# A helical minibinder against a Prochlorococcus DUF3307 protein

The target is a DUF3307 domain-containing protein from Prochlorococcus, and the sequence used may be a single domain of it. The site is largely helical, with exposed hydrophobic side chains beside a short polar loop and several charged residues.

Target sequence: MYFLEKLVPLVLGHFVADFAIQTDTVAINKCPNNNSKININWSWWMTGHVSLHGLIVFFVTGNSYLAFAEAIIHFYIDYLKCMGKFNLLIDQTLHIICKMIWVLFIIST

The starting binder has 76 residues and meets the site with two helices: DEEMKNELKFRRKMRKYLLPFFIELRDYLYDLLIEVKESGDGEAEEKVKEIIKIIDIIIPQSQIIMKQDMINEANQ

This is the structural model for those sequences.
């Protein structure tokens, strides 16, 4: 079952990076609208976070274009959540949909 | 602000429950490695070893983060 063979690691990797490893410090400071005692621009926090997600996609798929696409799309979803456009449920649902799209892409090519 | 505090509490709770899951997964993978080694499938053996290496990194990092979670929870 090739679809699930790729999807399961992507989904598990997502929860590792987004929940298990994402500290309170990262979750707060990656959002531009949060006042933080740490004087480092939000974009550096966000870049580190989304780069980890991109790297996971690369390790599972072997595809650098999908890895880059994941980093970019993860950035936009997280940014919109930071701005109050999405709650946590919608945010996570969109991230999982992205993983499904990545798997469908590698199956079709 | 209140929404962010509630989200952080939920994330800390998730981390608290995920750590035992990763420990049990590692124990299962060590058992699987024994079976794979006995089968003689070298490709499967290397894949299981790679997954174990990743889990062995995740567990101590999760433990460190959970110690910080306890500090953060006490300050709330």
């Amino acid at each position: 079952m090739y679809f699930l063979e790729k999807l399961v690691p992507l989904v598990l990797g997502h929860f590792v990076a987004d929940f298990a490893i994402q500290t309170d410090t990262v979750a707060i400071n990656k959002c531009p609208n949060n006042n933080s005692k740490i004087n480092i621009n939000w974009s550096w926090w966000m870049t580190g976070h989304v780069s980890l997600h991109g790297l996971i996609v690369f390790f599972v798929t072997g595809n650098s274009y999908l890895a880059f696409a994941e980093a970019i799309i993860h950035f936009y979803i997280d940014y919109l959540k930071c701005m109050g456009k999405f709650n946590l449920l919608i945010d996570q649902t969109l991230h999982i949909i992205c993983k499904m799209i990545w798997v469908l892409f590698i199956i079709s090519t | 602000d209140e929404e962010m505090k509630n989200e952080l509490k939920f994330r800390r709770k998730m981390r608290k429950y995920l750590l035992p899951f990763f420990i049990e997964l590692r124990d299962y993978l060590y058992d699987l490695l024994i079976e794979v080694k006995e089968s003689g499938d070298g490709e499967a053996e290397e894949k299981v070893k790679e997954i174990i290496k990743i889990i062995d990194i995740i567990i101590p990092q999760s433990q460190i983060i959970m110690k910080q979670d306890m500090i953060n929870e006490a300050n709330q």

All structures and outcomes here are computed, so even a believable effect on binding remains an unmeasured prediction. Each design makes one or more swaps in the working design, the best so far, and is compared with it.

## The polar contacts and the target's loop

The first design is E7->I. On the binder's first helix, E7 forms a salt bridge with target K81 and lies against target L88. The swap is predicted to impair binding severely, and no reliable pose emerges. Isoleucine could suit a leucine neighbor but cannot pair with lysine, so the lost charge is a likely cause.

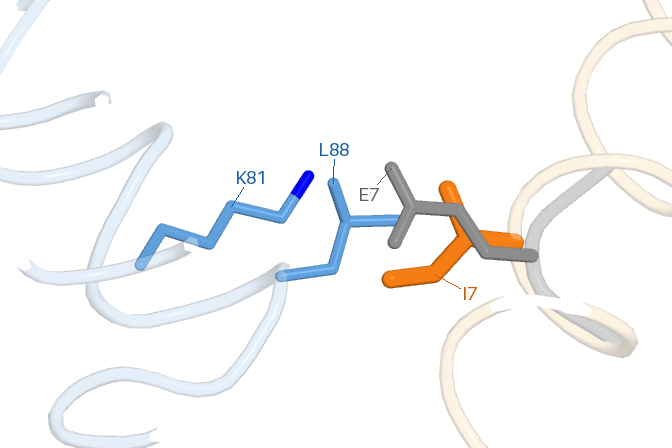
E7->I beside target K81 and L88, with the old side chain gray, the new one orange and target residues blue. Throughout, dashed lines are the polar contacts of just the one model drawn; the text counts only contacts that most of the models share.

R15->Y replaces a first-helix arginine that hydrogen-bonds to the backbone of target F19 and Q22, rests on F19 and A20, and forms a salt bridge with D24. This design ranks far lower and cannot be placed with confidence. Arginine's branched, charged tip can serve several acceptors at once, which a tyrosine hydroxyl probably cannot match.

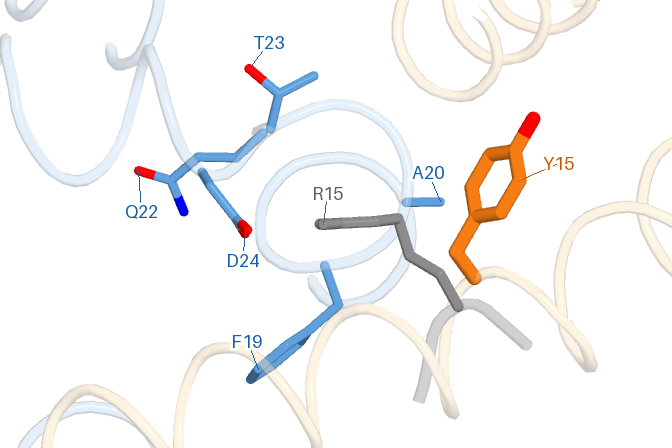
R15->Y with target F19, A20, Q22, T23 and D24.

On the second helix, I65->L alters a residue that sits against target I21 and T23. The design comes out far behind in the prediction, with no dependable pose. The starting contacts do not explain so large an effect from moving a methyl branch, though local shape may matter.

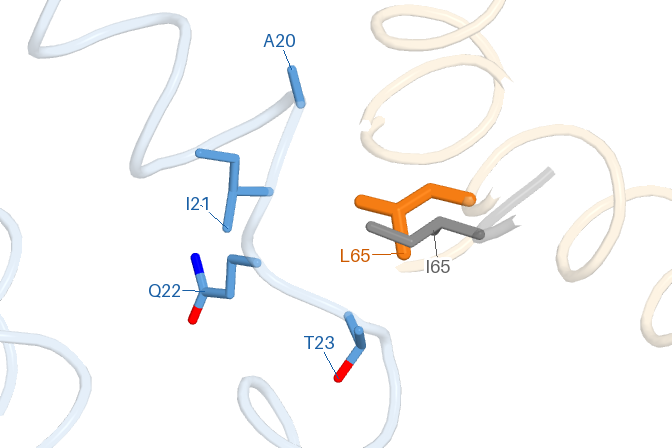
I65->L near target A20, I21, Q22 and T23.

R11->E reverses a charge on the first helix. Binder R11 donates a hydrogen bond to the backbone of target D18 and leans on F19, while lying near the like charge of K81. The modelled interface deteriorates sharply, leaving the binder's position uncertain. Glutamate might complement the target's lysine, but it cannot donate that hydrogen bond, which appears to matter more.

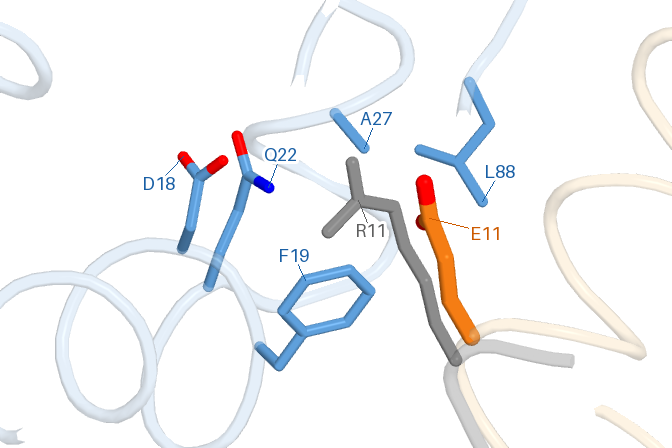
R11->E with target D18, F19, Q22, A27 and L88.

R15->V + I65->W changes both the arginine bonded to the target's backbone and D24, and the isoleucine beside target I21 and T23. The pair is predicted to bind far worse and yields no trustworthy complex. Valine has none of arginine's polar reach and tryptophan may crowd the loop, but their effects cannot be separated.

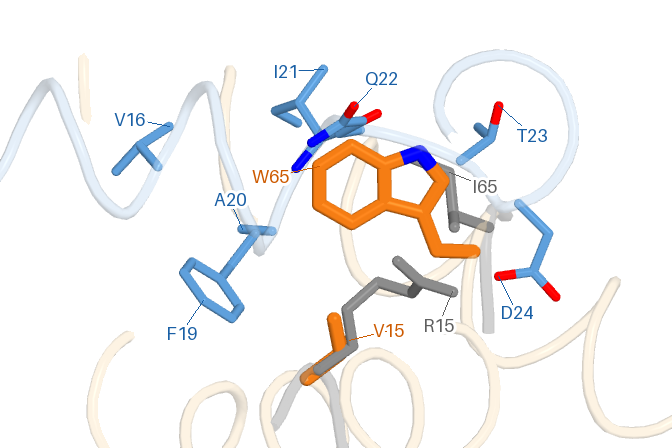
R15->V + I65->W laid onto the earlier design's pose, near target V16 and F19 through D24.

R12->Y exchanges the first-helix arginine whose contact is another salt bridge to target D24. It ranks far lower, again without a settled pose. The target's aspartate seems to need a positive partner here even with binder R15 present. None of these swaps is kept, so the starting sequence remains the working design.

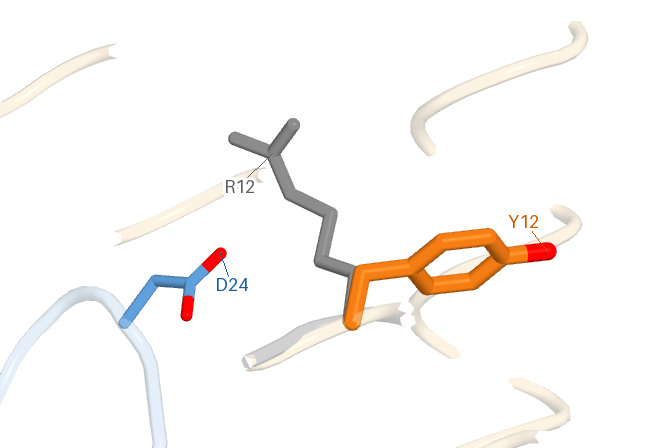
R12->Y beside target D24.

## The hydrophobic surfaces at target V16 and I28

F22->M acts further along the first helix, where binder F22 rests on target V16. This swap is predicted to improve binding and enters the working design. M22 keeps the V16 contact and also reaches target A20. A flexible chain probably follows the surface of these small side chains more closely than a rigid ring.

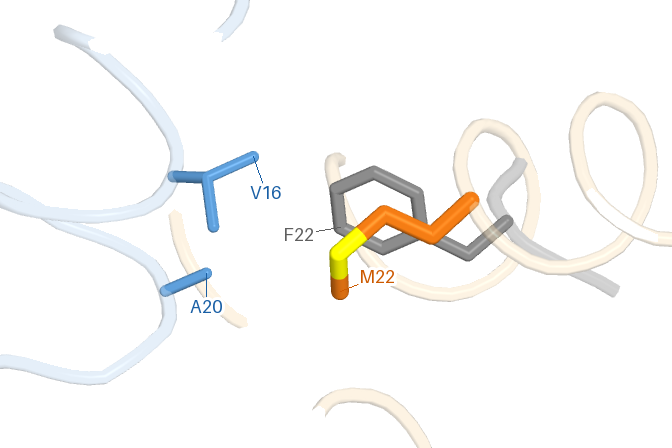
F22->M with target V16 and A20.

Binder I58 meets the same target V16 from the second helix, and I58->W enlarges it. The design is predicted to bind worse and is dropped. W58 still touches V16 but finds no new partner, suggesting that the extra bulk is awkward to accommodate and brings no return.

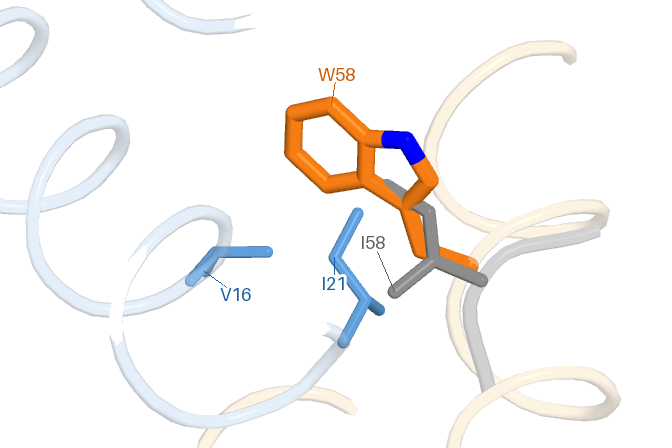
I58->W near target V16 and I21.

L8->H puts a polar ring on the first helix, where leucine lies against target D24 and I28. The result comes out far behind in the prediction, with no convincing arrangement of the chains, and L8 stays. Histidine is probably a poor substitute for an aliphatic surface against the target's isoleucine.

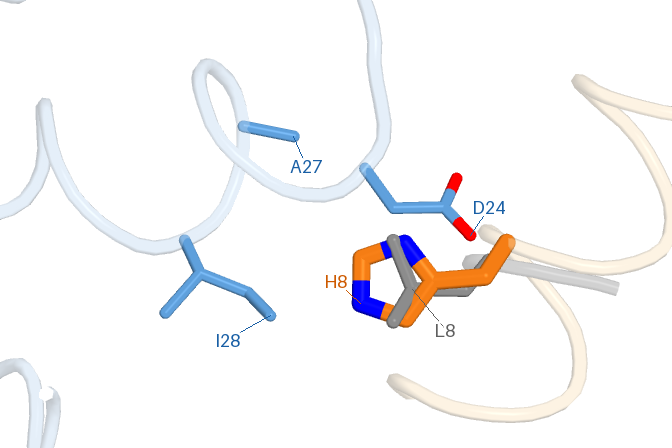
L8->H with target D24, A27 and I28.

## The second helix along target A20 to T25

I58->V + I65->N shortens the isoleucine on target V16 and makes the one beside target I21 and T23 polar. The modelled interface improves, and both swaps join the working design. V58 only grazes V16 and I21. N65 retains the T23 contact and hydrogen-bonds to the backbone of target A20, while binder Q61 now settles against target I21.

Neither swap is tested alone, so the credit is shared. An amide at binder position 65 can satisfy exposed backbone, as neither leucine nor isoleucine can, and the smaller valine may let the helix sit differently.

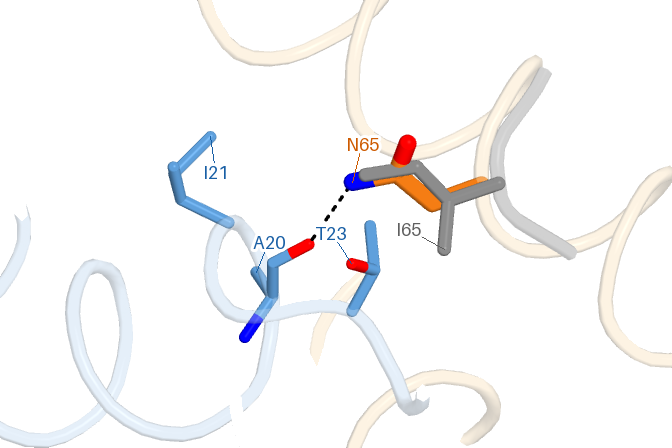
I65->N with target A20, I21 and T23.

Q61->I makes the binder's new neighbor of target I21 hydrophobic. The design ranks lower and is set aside. I61 only brushes I21, so the longer glutamine probably spans a gap that a short, branched side chain cannot, however well matched the two isoleucines seem.

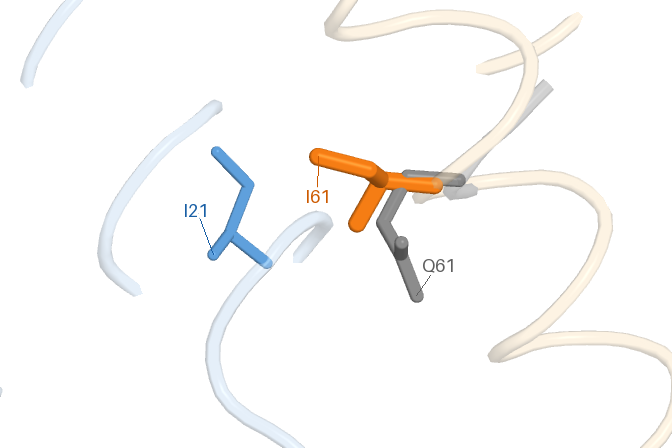
Q61->I beside target I21.

Q68->E adds a charge at a second-helix position with no steady target contact. Predicted binding is essentially unchanged, and the working design keeps Q68. E68 does form a hydrogen bond to target T25, but its benefit may be offset by the cost of drawing a carboxylate away from water.

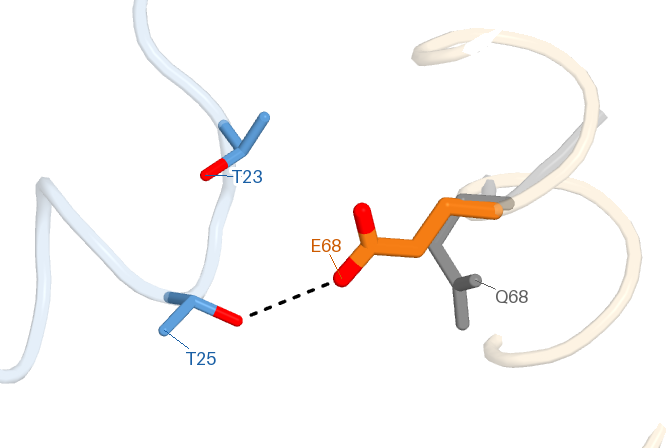
Q68->E near target T23 and T25.

## The arginines along target D18 to D24

R11->A + R15->Y replaces two first-helix arginines. In the working design, R11 bonds to the backbone of target D18 and touches F19, close to the positive K30 and K81. Binder R15 bonds to the backbone of target F19 and Q22, contacts A20 and pairs with D24.

The combination is predicted to impair binding heavily, gives no credible pose and is discarded. Relief from the like charges evidently does not make up for the lost bonds. Since R15->Y alone already ranks far lower in the starting design, this says little about alanine itself.

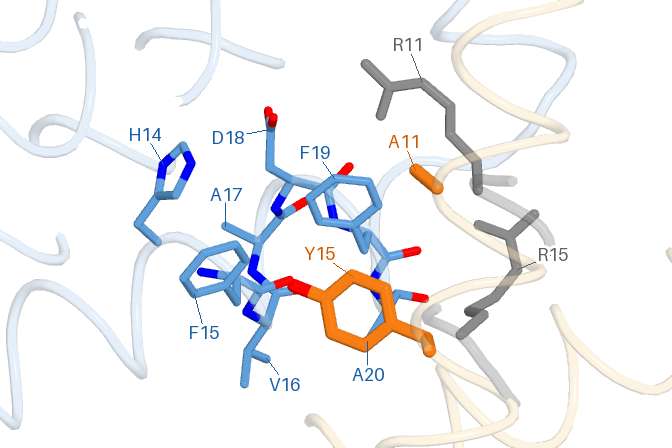
R11->A + R15->Y laid onto the earlier design's pose, beside target H14 through A20.

## Target F59 and the rest of the second helix

I51->T puts a smaller, polar residue where the binder's isoleucine just skims target F59. It comes out ahead in the prediction and is carried forward. T51 itself still makes only slight contact, but binder K47 now hydrogen-bonds to the backbone of F59, and both K47 and binder E50 lie against that residue. The gain looks indirect: less bulk at position 51 may let this stretch of helix approach the target.

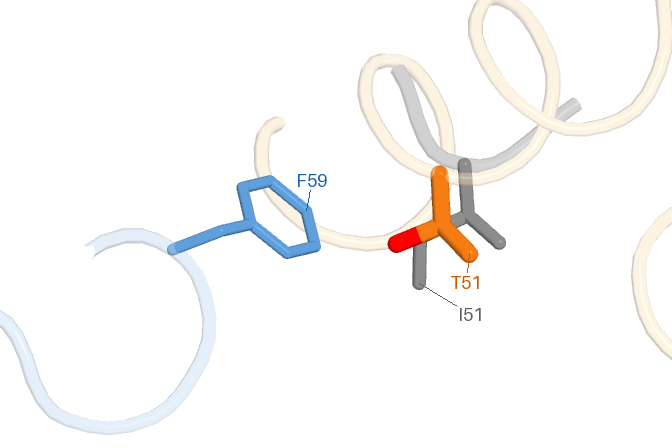
I51->T beside target F59.

D1->S + Q61->I changes the binder's first residue, which has no steady target contact, along with the glutamine resting on target I21. The pair is predicted to bind worse and is not retained. Neither S1 nor I61 holds a contact with the target. The lost I21 contact is the likelier cause, given the earlier result at position 61.

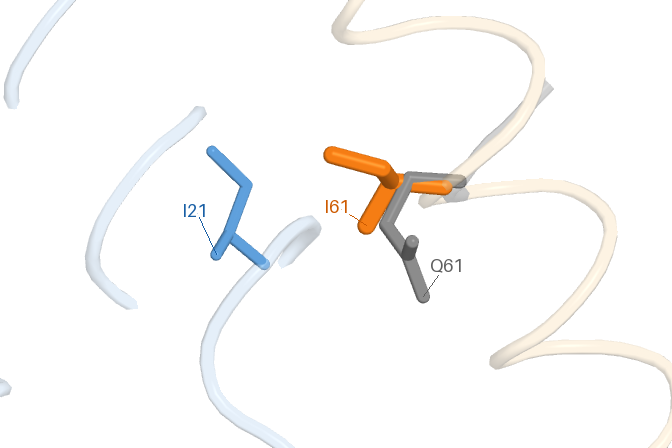
Q61->I, from the design that also carries D1->S, with target I21.

The next design applies Q61->I alone, now with T51 in place, again replacing the glutamine that meets target I21. The modelled interface deteriorates, and Q61 stays. I61 has no lasting contact with the target, which shows that this swap can account for a decline without D1->S and supports the idea that reach matters here.

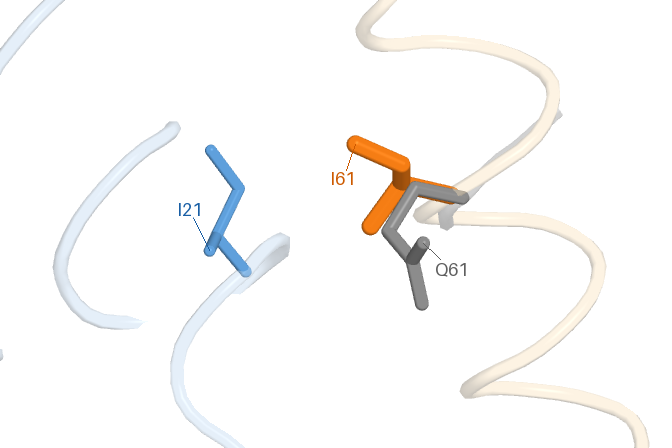
Q61->I on its own, next to target I21.

N72->D sits near the end of the second helix, where asparagine lightly touches target D24. It ranks about level with the working design and is not adopted. D72 brings a like charge near D24, and binder R12 loses its close packing against that aspartate. The lack of a clear penalty suggests that position 72 is peripheral and perhaps screened by water.

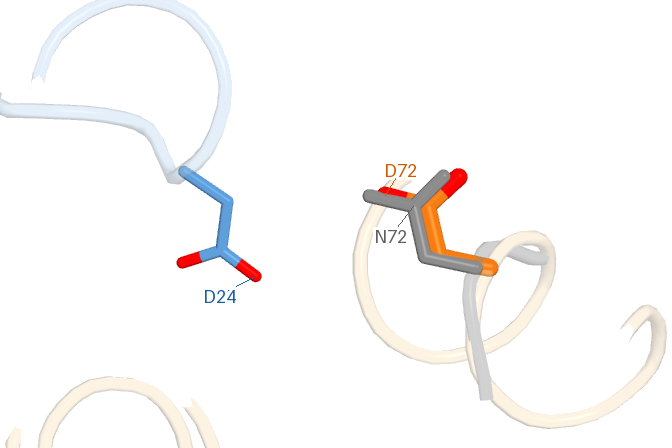
N72->D beside target D24.

E50->L + M66->I changes the glutamate lying against target F59 and a second-helix methionine with no steady target contact. Predicted binding stays about the same, so neither swap is kept. L50 also rests on F59, and I66 stays clear of the target. Glutamate's methylene groups may already supply the surface that the ring needs.

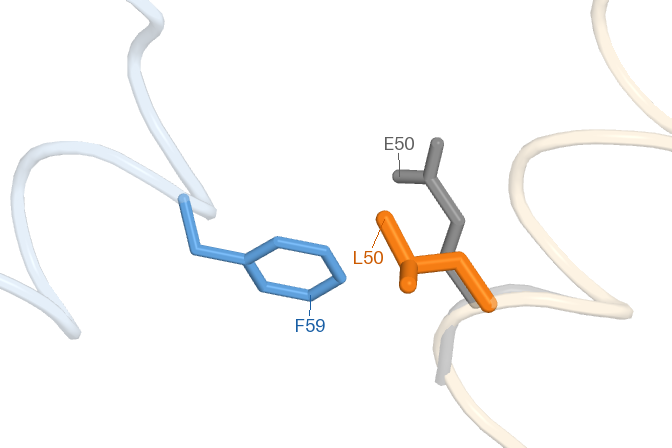
E50->L with target F59.

## Away from the contact surface

Y17->F + E38->K removes a hydroxyl and reverses a charge on the first helix, at positions without steady target contacts. The prediction shows no appreciable change, and the working design stands. Neither F17 nor K38 engages the target, which probably explains the indifference.

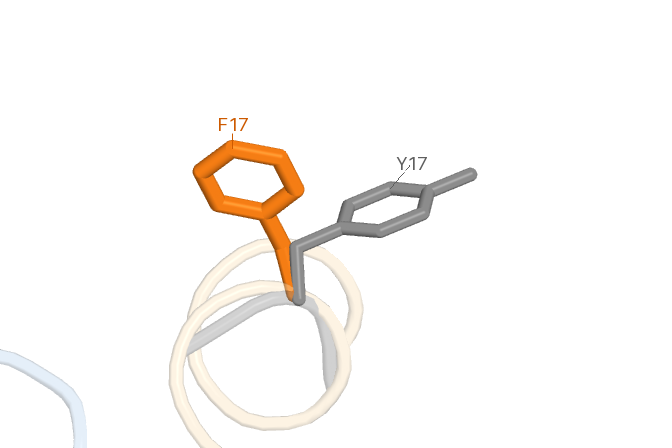
Y17->F, with no target residue close enough to be drawn.

## What the target wants

The best design carries F22->M + I51->T + I58->V + I65->N. It ranks far higher than the start, and its interface is predicted with confidence.

Final sequence: DEEMKNELKFRRKMRKYLLPFMIELRDYLYDLLIEVKESGDGEAEEKVKETIKIIDIVIPQSQINMKQDMINEANQ

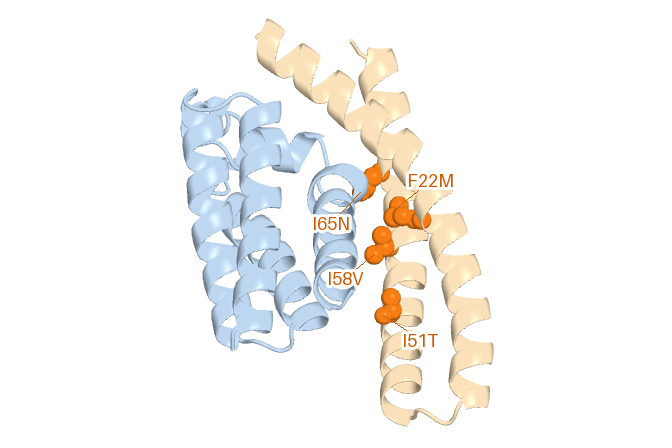
The whole final complex, with the target pale blue, the binder pale orange and side chains that differ from the start as orange spheres.

Above all, the predictions favor preserving the first helix's polar contacts. That means an acid at binder position 7 for target K81, and arginines at 11, 12 and 15 for target D24 and the exposed backbone of D18, F19 and Q22. Binder L8 supplies an aliphatic surface for target I28. Binder F10 and M14 cover target F19, and binder F21 meets target L12, though these are untested.

Around target V16 and A20, the predictions favor moderate size, with flexible methionine at binder position 22. Valine at 58 is favored together with asparagine at 65, which in the final model bonds to the backbone of target A20 and I21. Binder position 61 suits glutamine's reach toward target I21. Threonine at 51 appears to help binder K47 and E50 join I54 against target F59.

The changes to avoid, by these predictions, are losing the first helix's charged contacts, histidine at binder position 8, tryptophan at 58, isoleucine at 61 and leucine at 65. The swaps tried at 17, 38, 50, 66, 68 and 72 make little computed difference. This target appears to favor side chains that reach its backbone and charges over added hydrophobic bulk.